Target, a bacterial DUF2004 domain-containing protein: MKKMEHQYFGQLNLAITDDVEVIWEKEIQGIDTCLWLAKNVEPSTGILDLYAQFLENIDEKIKEARKELIAYLKDDSYYIDFHIEECELEDLPSDITEFVSKMTVTNVSLWIDSEKPHITMDFMIAPDESDEILCVKFGEDAKIIAIDWES

Starting design, a 90-residue minibinder: MRSKRMRATVDGYDLELDVREDGSLTVYILDDDGDVVQRLDLQLPKRITALFRAVLDADPDDGEEYKEAYQKFKKFLRLYLRFELNKLKQ

This is the structural model for those sequences.
């Protein structure tokens, strides 16, 4: 049985039986946070340290993500328009900055599936009433590389 | 065997899903016209299979129990699909 100790994540069980498995899960500031391991991938100390640093700075990373979401919605506001006009949800602001400030982070997932960083942060405007997600993807050096709408 | 059909958009793909009680999953990738352009036959991790069974077992008269089970299942299913669909881009 393969196990690893990390100063931030603690004891990690690396003996997975499925193609991919959650090897660490914690609620951080109300956010469901998951560390995923793909089968036949050896976690490096470097990737685990980078992920630990990401989580230790989660407030800053969320602020960076909201800034990029503002830019994304200025370029294409349909996520806002959909929720106000088609879903007819009450009390949603039409102002982009205010809208983004009200979005909830519902999940952060960190993936050990290669040597490269693979992080997703899920934003939702009304998680109890809408399944629509703006997914912020972080890549190399924990920099934001994409925002995708998922449903 | 119990199953559910679902629609989703994950990682840039428009999907129709057939999820079965034993965790087997058929993923149909759709084009803009709604036609199937690719099929994947996958097996959900054991934890996600258990979450799906919780959805199937939820009391239909307890809307809160069903909603909580479904939201948790859908969240982890999406995360798994991001992993599997990303392989197509490699």

The site lies mostly on the target's β-strands, where W36, W111 and C34 offer a nonpolar surface and D32, D122, D131 and E150 supply negative charge. The binder lays its second helix across this face, while its first strand meets the target's last residue, S151. Every structure and outcome here is a computational prediction, and none comes from an assay.

## Step 1

Q: Does A8->S/K75->R/Y80->F gain or lose affinity compared with the starting design?

A: It gains a great deal of predicted affinity and becomes the running best. S8 adds a hydroxyl and hydrogen-bonds to the backbone of target S151. In helix 2, R75 trades lysine's bond to the target T106 backbone for a salt bridge with target D32, while F80 still rests against target V20. The new polar links plausibly help, though no substitution is tested alone.

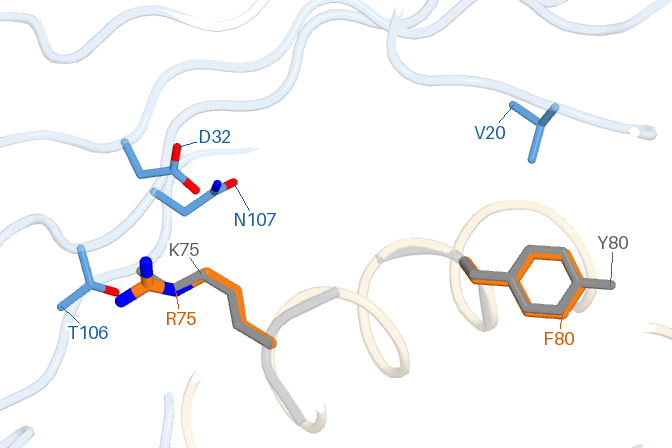
K75->R/Y80->F near target V20, D32, T106 and N107, with old side chains gray, new ones orange and target residues blue. Throughout, dashed lines are the polar contacts of just the one model drawn; some don't hold up in repeat predictions, and the text doesn't count them.

## Step 2

Q: Is K46->R/R75->N/F80->Y positive, negative or null for affinity?

A: Strongly negative, by prediction. R46 in helix 1 finds a salt bridge with target D19, but the short, neutral N75 loses target D32, and Y80 leaves target V20. Binder R78 also loses its bridge to target E150. The new charge pair seems poor compensation.

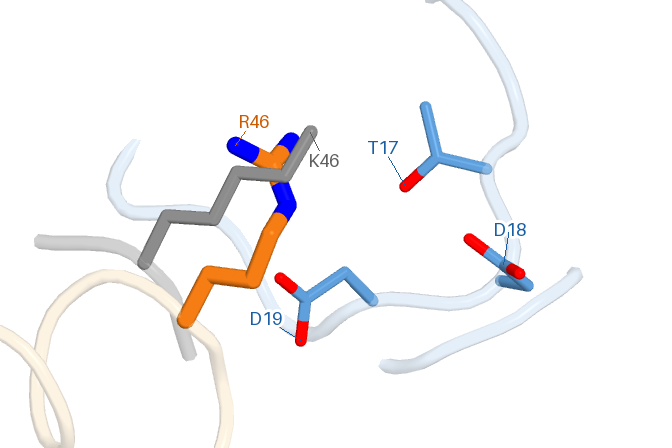
K46->R beside target T17, D18 and D19.

## Step 3

Q: Consider S8->N/R82->M/F83->I/K87->R. Does it raise, lower or preserve binding?

A: It lowers predicted binding sharply. Binder R82 was hydrogen-bonded to target T120 and bridged to D122 and E150; uncharged M82 merely leans on target W111. I83 covers less of the target than the ring did, and R87 loses the bridge to target D19. N8 keeps its backbone bond, so helix 2 is the likelier culprit.

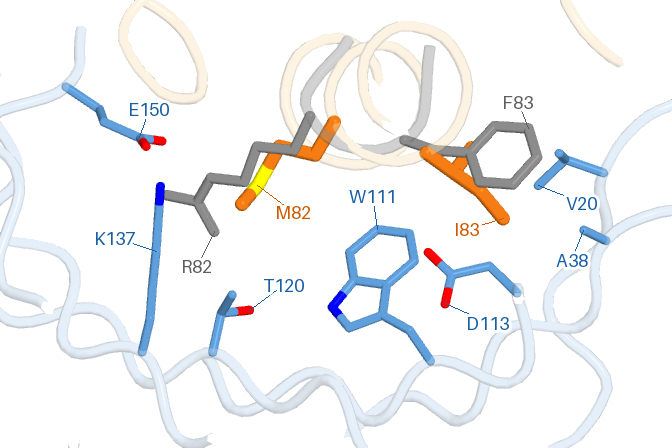
F83->I/R82->M among target V20, W111, T120 and E150.

## Step 4

Q: Should K74->Y/R78->W/R82->H go into affinity maturation?

A: No; it is predicted to undermine binding badly. These helix 2 positions lose their salt bridges to target D131, E150 and D122, and the binder settles differently. Y74 and W78 now bond to target E25, and H82 has no stable partner. The positive charges probably help locate the helix.

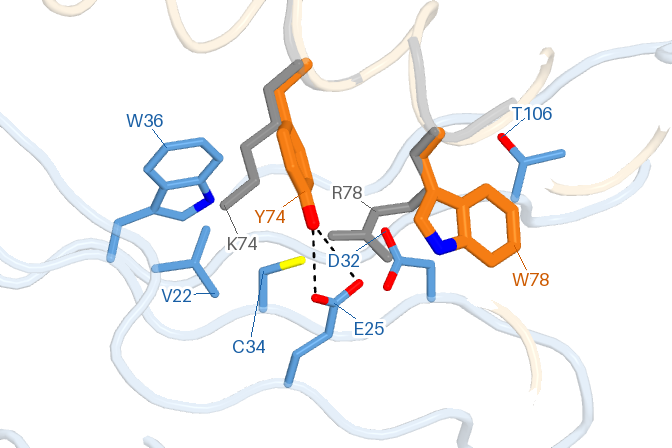
R78->W/K74->Y near target E25, D32 and W36, with the old binder laid onto the new pose.

## Step 5

Q: After K46->R/K67->R/Q71->R, does the binder attach better?

A: No, about as before in the model, so the running best stays. R46 and R71 form salt bridges with the target's loop residues D18 and D128, while R67 gives up lysine's hold on D128. Charge pairs at the rim may be worth little because water competes for them.

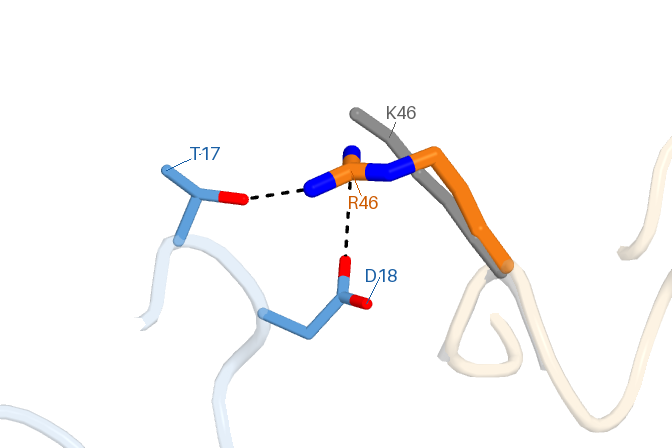
K46->R beside target T17 and D18.

## Step 6

Q: Does P45->Y/K67->S/R82->Y/F83->T gain or lose affinity?

A: It loses much of its predicted affinity. Y45 reaches target W36 and Y82 bonds to target H118, but arginine's salt bridges are gone. S67 drops target D128, and little T83 only grazes target W111. Aromatic contacts elsewhere apparently cannot replace what 82 and 83 supplied.

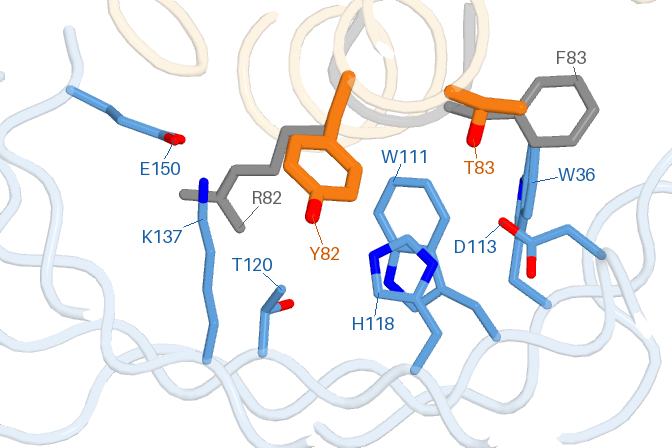
R82->Y/F83->T near target W111, H118, T120 and E150.

## Step 7

Q: How does T9->W/R75->Q/F83->M rate for affinity?

A: Very negative, the model says. W9 keeps the backbone pairing with target S151, which needs no particular side chain. Q75 loses the bridge to target D32, although binder K72 picks one up. Flexible M83 retains target V20, A38 and W111 but loses D19 and D113, suggesting that hydrophobicity alone falls short here.

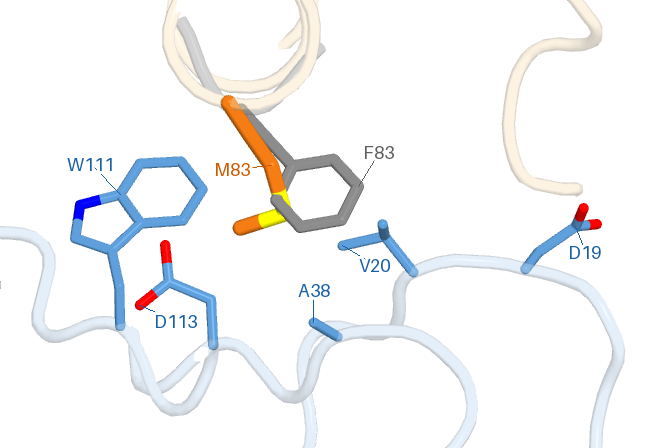
F83->M among target V20, A38, W111 and D113.

## Step 8

Q: Does K67->N/R75->S/F76->Y raise, lower or preserve binding?

A: It lowers it, as computed. Y76 keeps the ring against target C34 and W36 and adds a hydrogen bond to target E25. The shorter N67 and S75, however, lose target D128 and D32, which may outweigh that addition.

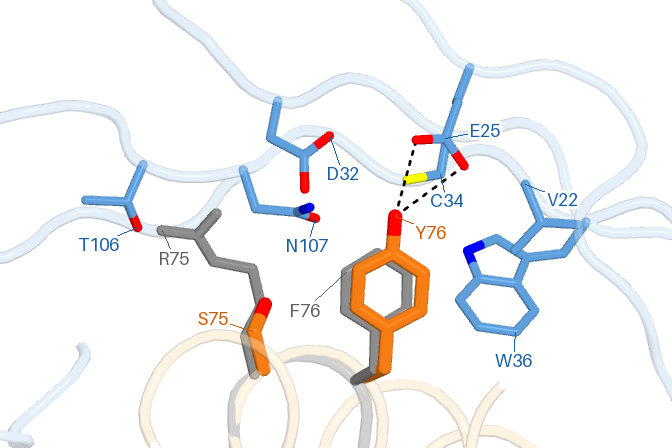
F76->Y/R75->S near target E25, D32, C34 and W36.

## Step 9

Q: Should D11->E/D61->E/F80->Y/F83->Y be carried forward?

A: Yes; it is predicted to boost binding and becomes the running best. Loop residue E11 keeps the bridge to target K137, E61 makes no lasting contact, and Y80 eases off target V20. Y83 keeps a ring against target V20, A38, W111 and D113. Elsewhere, binder T9 adds a bond to target S151 and F76 reaches target V22, while other contacts lapse. The contacts do not single out a cause.

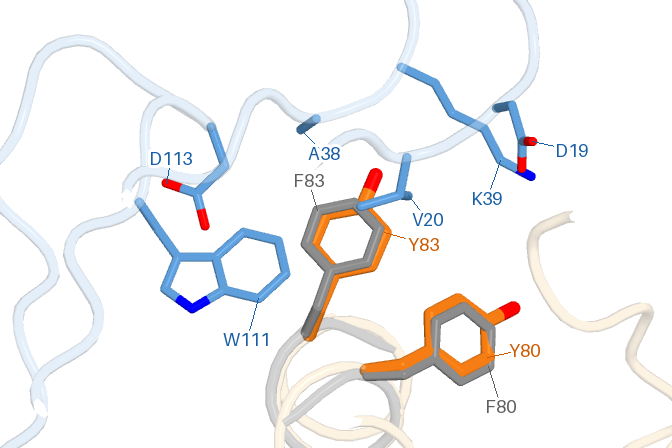
F83->Y/F80->Y near target V20, A38, W111 and D113.

## Step 10

Q: Does the binder hold on better after Q71->K/R75->K/F76->N?

A: No, it is expected to hold far less well. K71 gains a bridge to target D128, and K75 keeps the one to D32 but leaves target N107. Small, polar N76 abandons target V22 and C34 and scarcely reaches W36. Uncovering that nonpolar patch is probably costly.

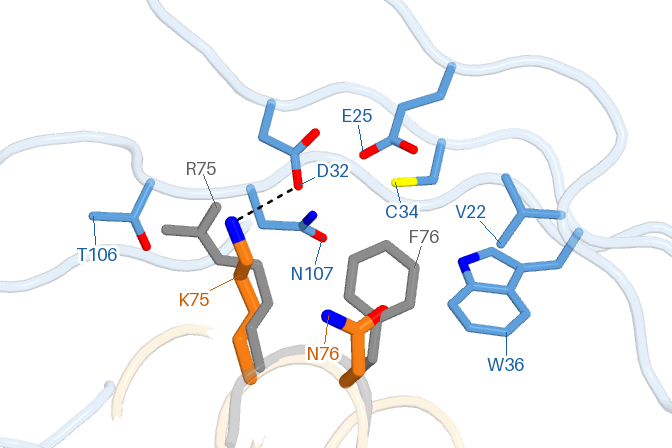
R75->K/F76->N near target V22, D32, C34 and W36.

## Step 11

Q: Is affinity gained or lost with R78->Y/L79->F/Y83->H?

A: Lost, by a wide predicted margin. Y78 still bonds to the target S151 backbone but loses target I133 and the bridge to E150. F79 adds contact with target S109. H83 bonds to target D113 yet vacates V20 and A38. Lost charge and reduced nonpolar cover could both contribute.

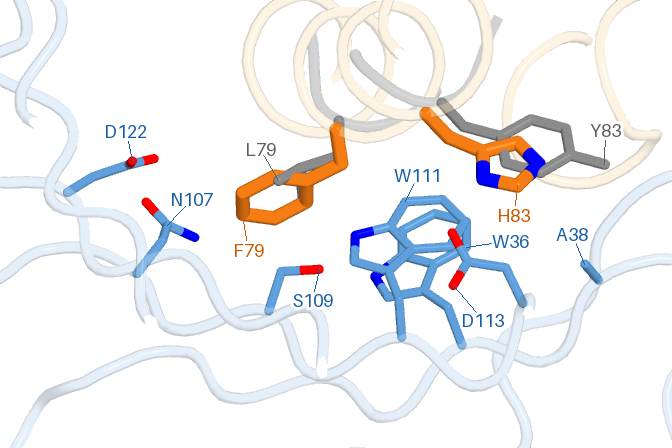
L79->F/Y83->H near target W36, S109, W111 and D113.

## Step 12

Q: Is Q71->R/R75->K/F76->N/Y83->R positive, negative or null?

A: Heavily negative, according to the prediction. R71 only brushes target P127, and K75 retains target D32. N76 loses its patch entirely, and R83 keeps only target V20. Even on an acidic target, positive charge seems a poor substitute for a ring beside W111.

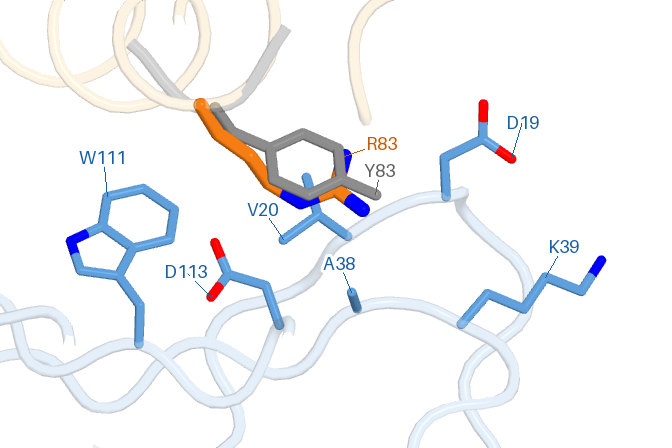
Y83->R among target V20, A38, W111 and D113.

## Step 13

Q: Consider T9->I/R75->T/F76->G/R82->V. What happens to binding?

A: Predicted binding falls. I9 keeps only the backbone pairing with target S151, T75 and G76 lose their partners, and V82 is too short and nonpolar to engage target D122 and E150. Binder R78 picks up D122, but the contacts do not clearly explain why so much loss costs less than in step 12.

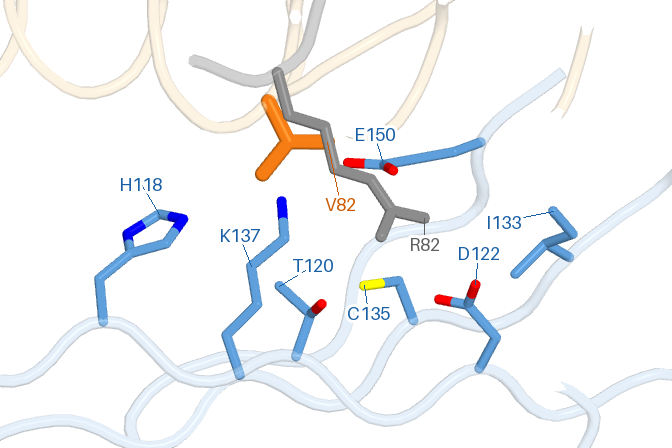
R82->V near target T120, D122, C135 and E150.

## Step 14

Q: Should V19->A/E65->A/Q71->K go into affinity maturation?

A: It is optional; predicted binding is about the same, and the running best is unchanged. Binder positions 19 and 65 have no stable target contact before or after. K71 bridges to target D128 without evident benefit, echoing step 5 and pointing to the other substitutions for step 10's loss.

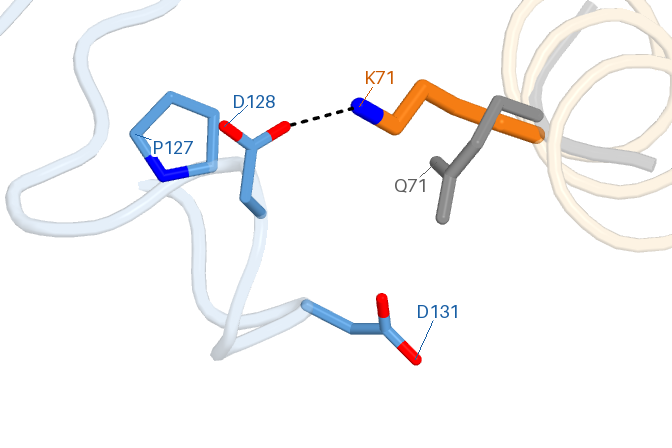
Q71->K beside target P127, D128 and D131.

## Step 15

Q: With V10->I/R47->Q/Q71->N/R82->Y, does the binder attach better?

A: No, it attaches less well in the model. I10 remains marginal, N71 loses a faint contact, and Q47 gains a bond to the target V22 backbone. Y82 again bonds to target H118 at the expense of the bridges to D122 and E150. With Y83 intact this time, suspicion falls on the missing arginine.

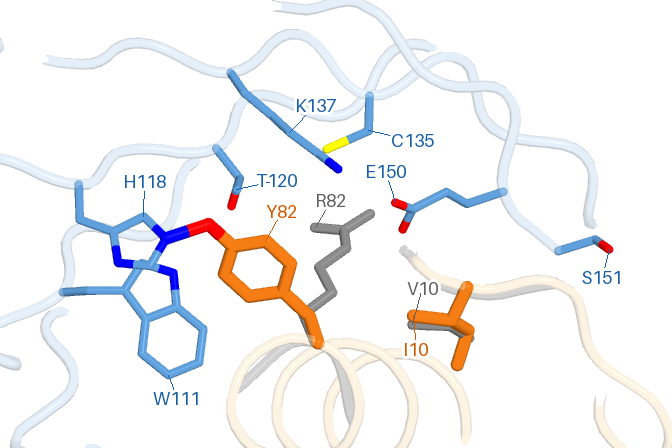
R82->Y/V10->I near target H118, T120, E150 and S151.

## Step 16

Q: Does K74->R/R75->W/F76->H/R78->E gain or lose affinity?

A: It suffers a large predicted loss. R74 preserves the bridge to target D131, but W75 swaps target D32 for T106 and M124, and H76 only skims target C34 and W36. E78 puts a negative charge beside target E150, likely turning attraction into repulsion.

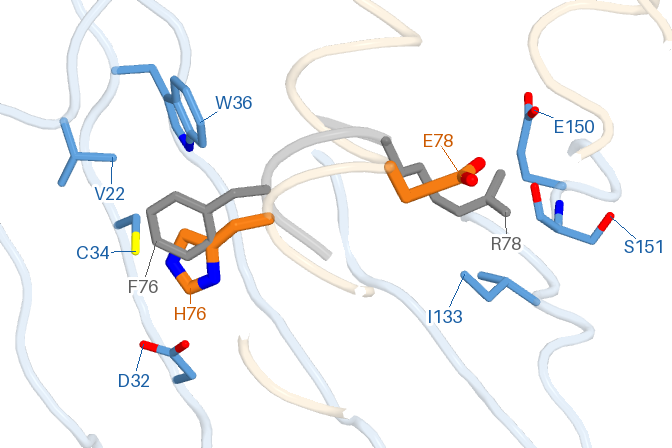
R78->E/F76->H near target C34, W36, E150 and S151.

## Step 17

Q: How would you rate R47->Q/K67->E/F76->V?

A: Negative, the computation suggests. Q47 again bonds to the target V22 backbone, and E67 loses only a slight touch on target D128. V76 is nonpolar but reaches just target W36, losing V22 and C34, so size appears to matter too.

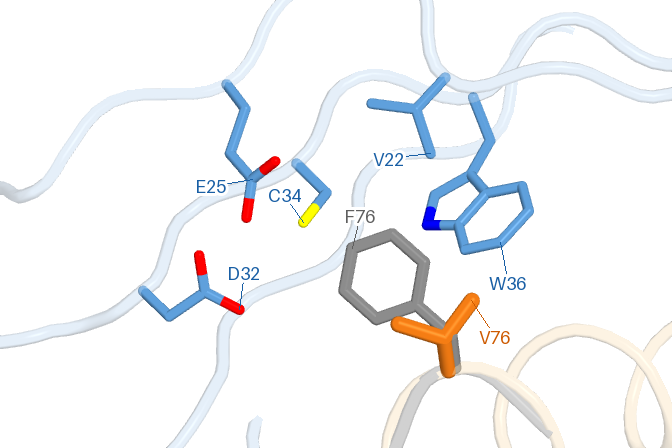
F76->V among target V22, C34 and W36.

## Step 18

Q: Does S8->A/E16->D/R75->K/Y83->V raise, lower or preserve binding?

A: It greatly lowers predicted binding. A8 loses the bond to target S151, D16 stays out of contact, and K75 keeps target D32. V83 retains only target W111, while binder R78 loses its bridge to target E150. Shrinking position 83 is again a plausible contributor.

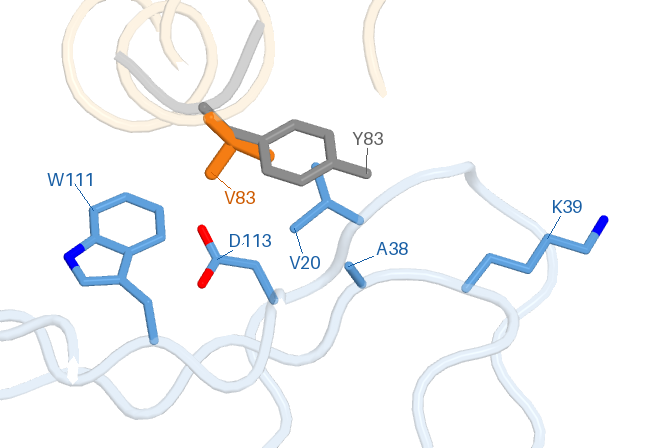
Y83->V among target V20, A38, W111 and D113.

## What the target wants

The overall best is the design from step 9, predicted to bind far better than the start. It carries A8->S/D11->E/D61->E/K75->R/F83->Y, with position 80 back to tyrosine.

Final design: MRSKRMRSTVEGYDLELDVREDGSLTVYILDDDGDVVQRLDLQLPKRITALFRAVLDADPEDGEEYKEAYQKFKRFLRLYLRYELNKLKQ

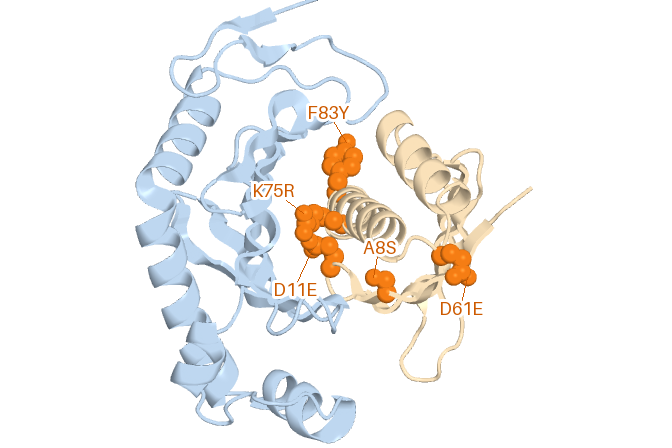
The whole final complex, target pale blue and binder pale orange, with side chains that differ from the start as orange spheres.

The predictions favor a helix 2 that combines large rings with long, positive side chains. Binder F76 covers target V22, C34 and W36, with binder L79 alongside, and tyrosine or phenylalanine at 83 covers target V20, A38 and W111. Arginine is favored at 82 for target D122 and E150, at 78 for E150, and at 75 for D32, while binder K74 pairs with target D131. At the edge, binder S8 and T9 hydrogen-bond to target S151, and an acid at 11 meets target K137.

Because substitutions always come in groups, these preferences are inferred from recurring patterns. The predictions argue against shrinking the rings at 76 and 83, removing the charge at 75, 78 or 82, or placing an acid at 78. Extra salt bridges to the target's loop residues D18 and D128 bring no evident predicted gain.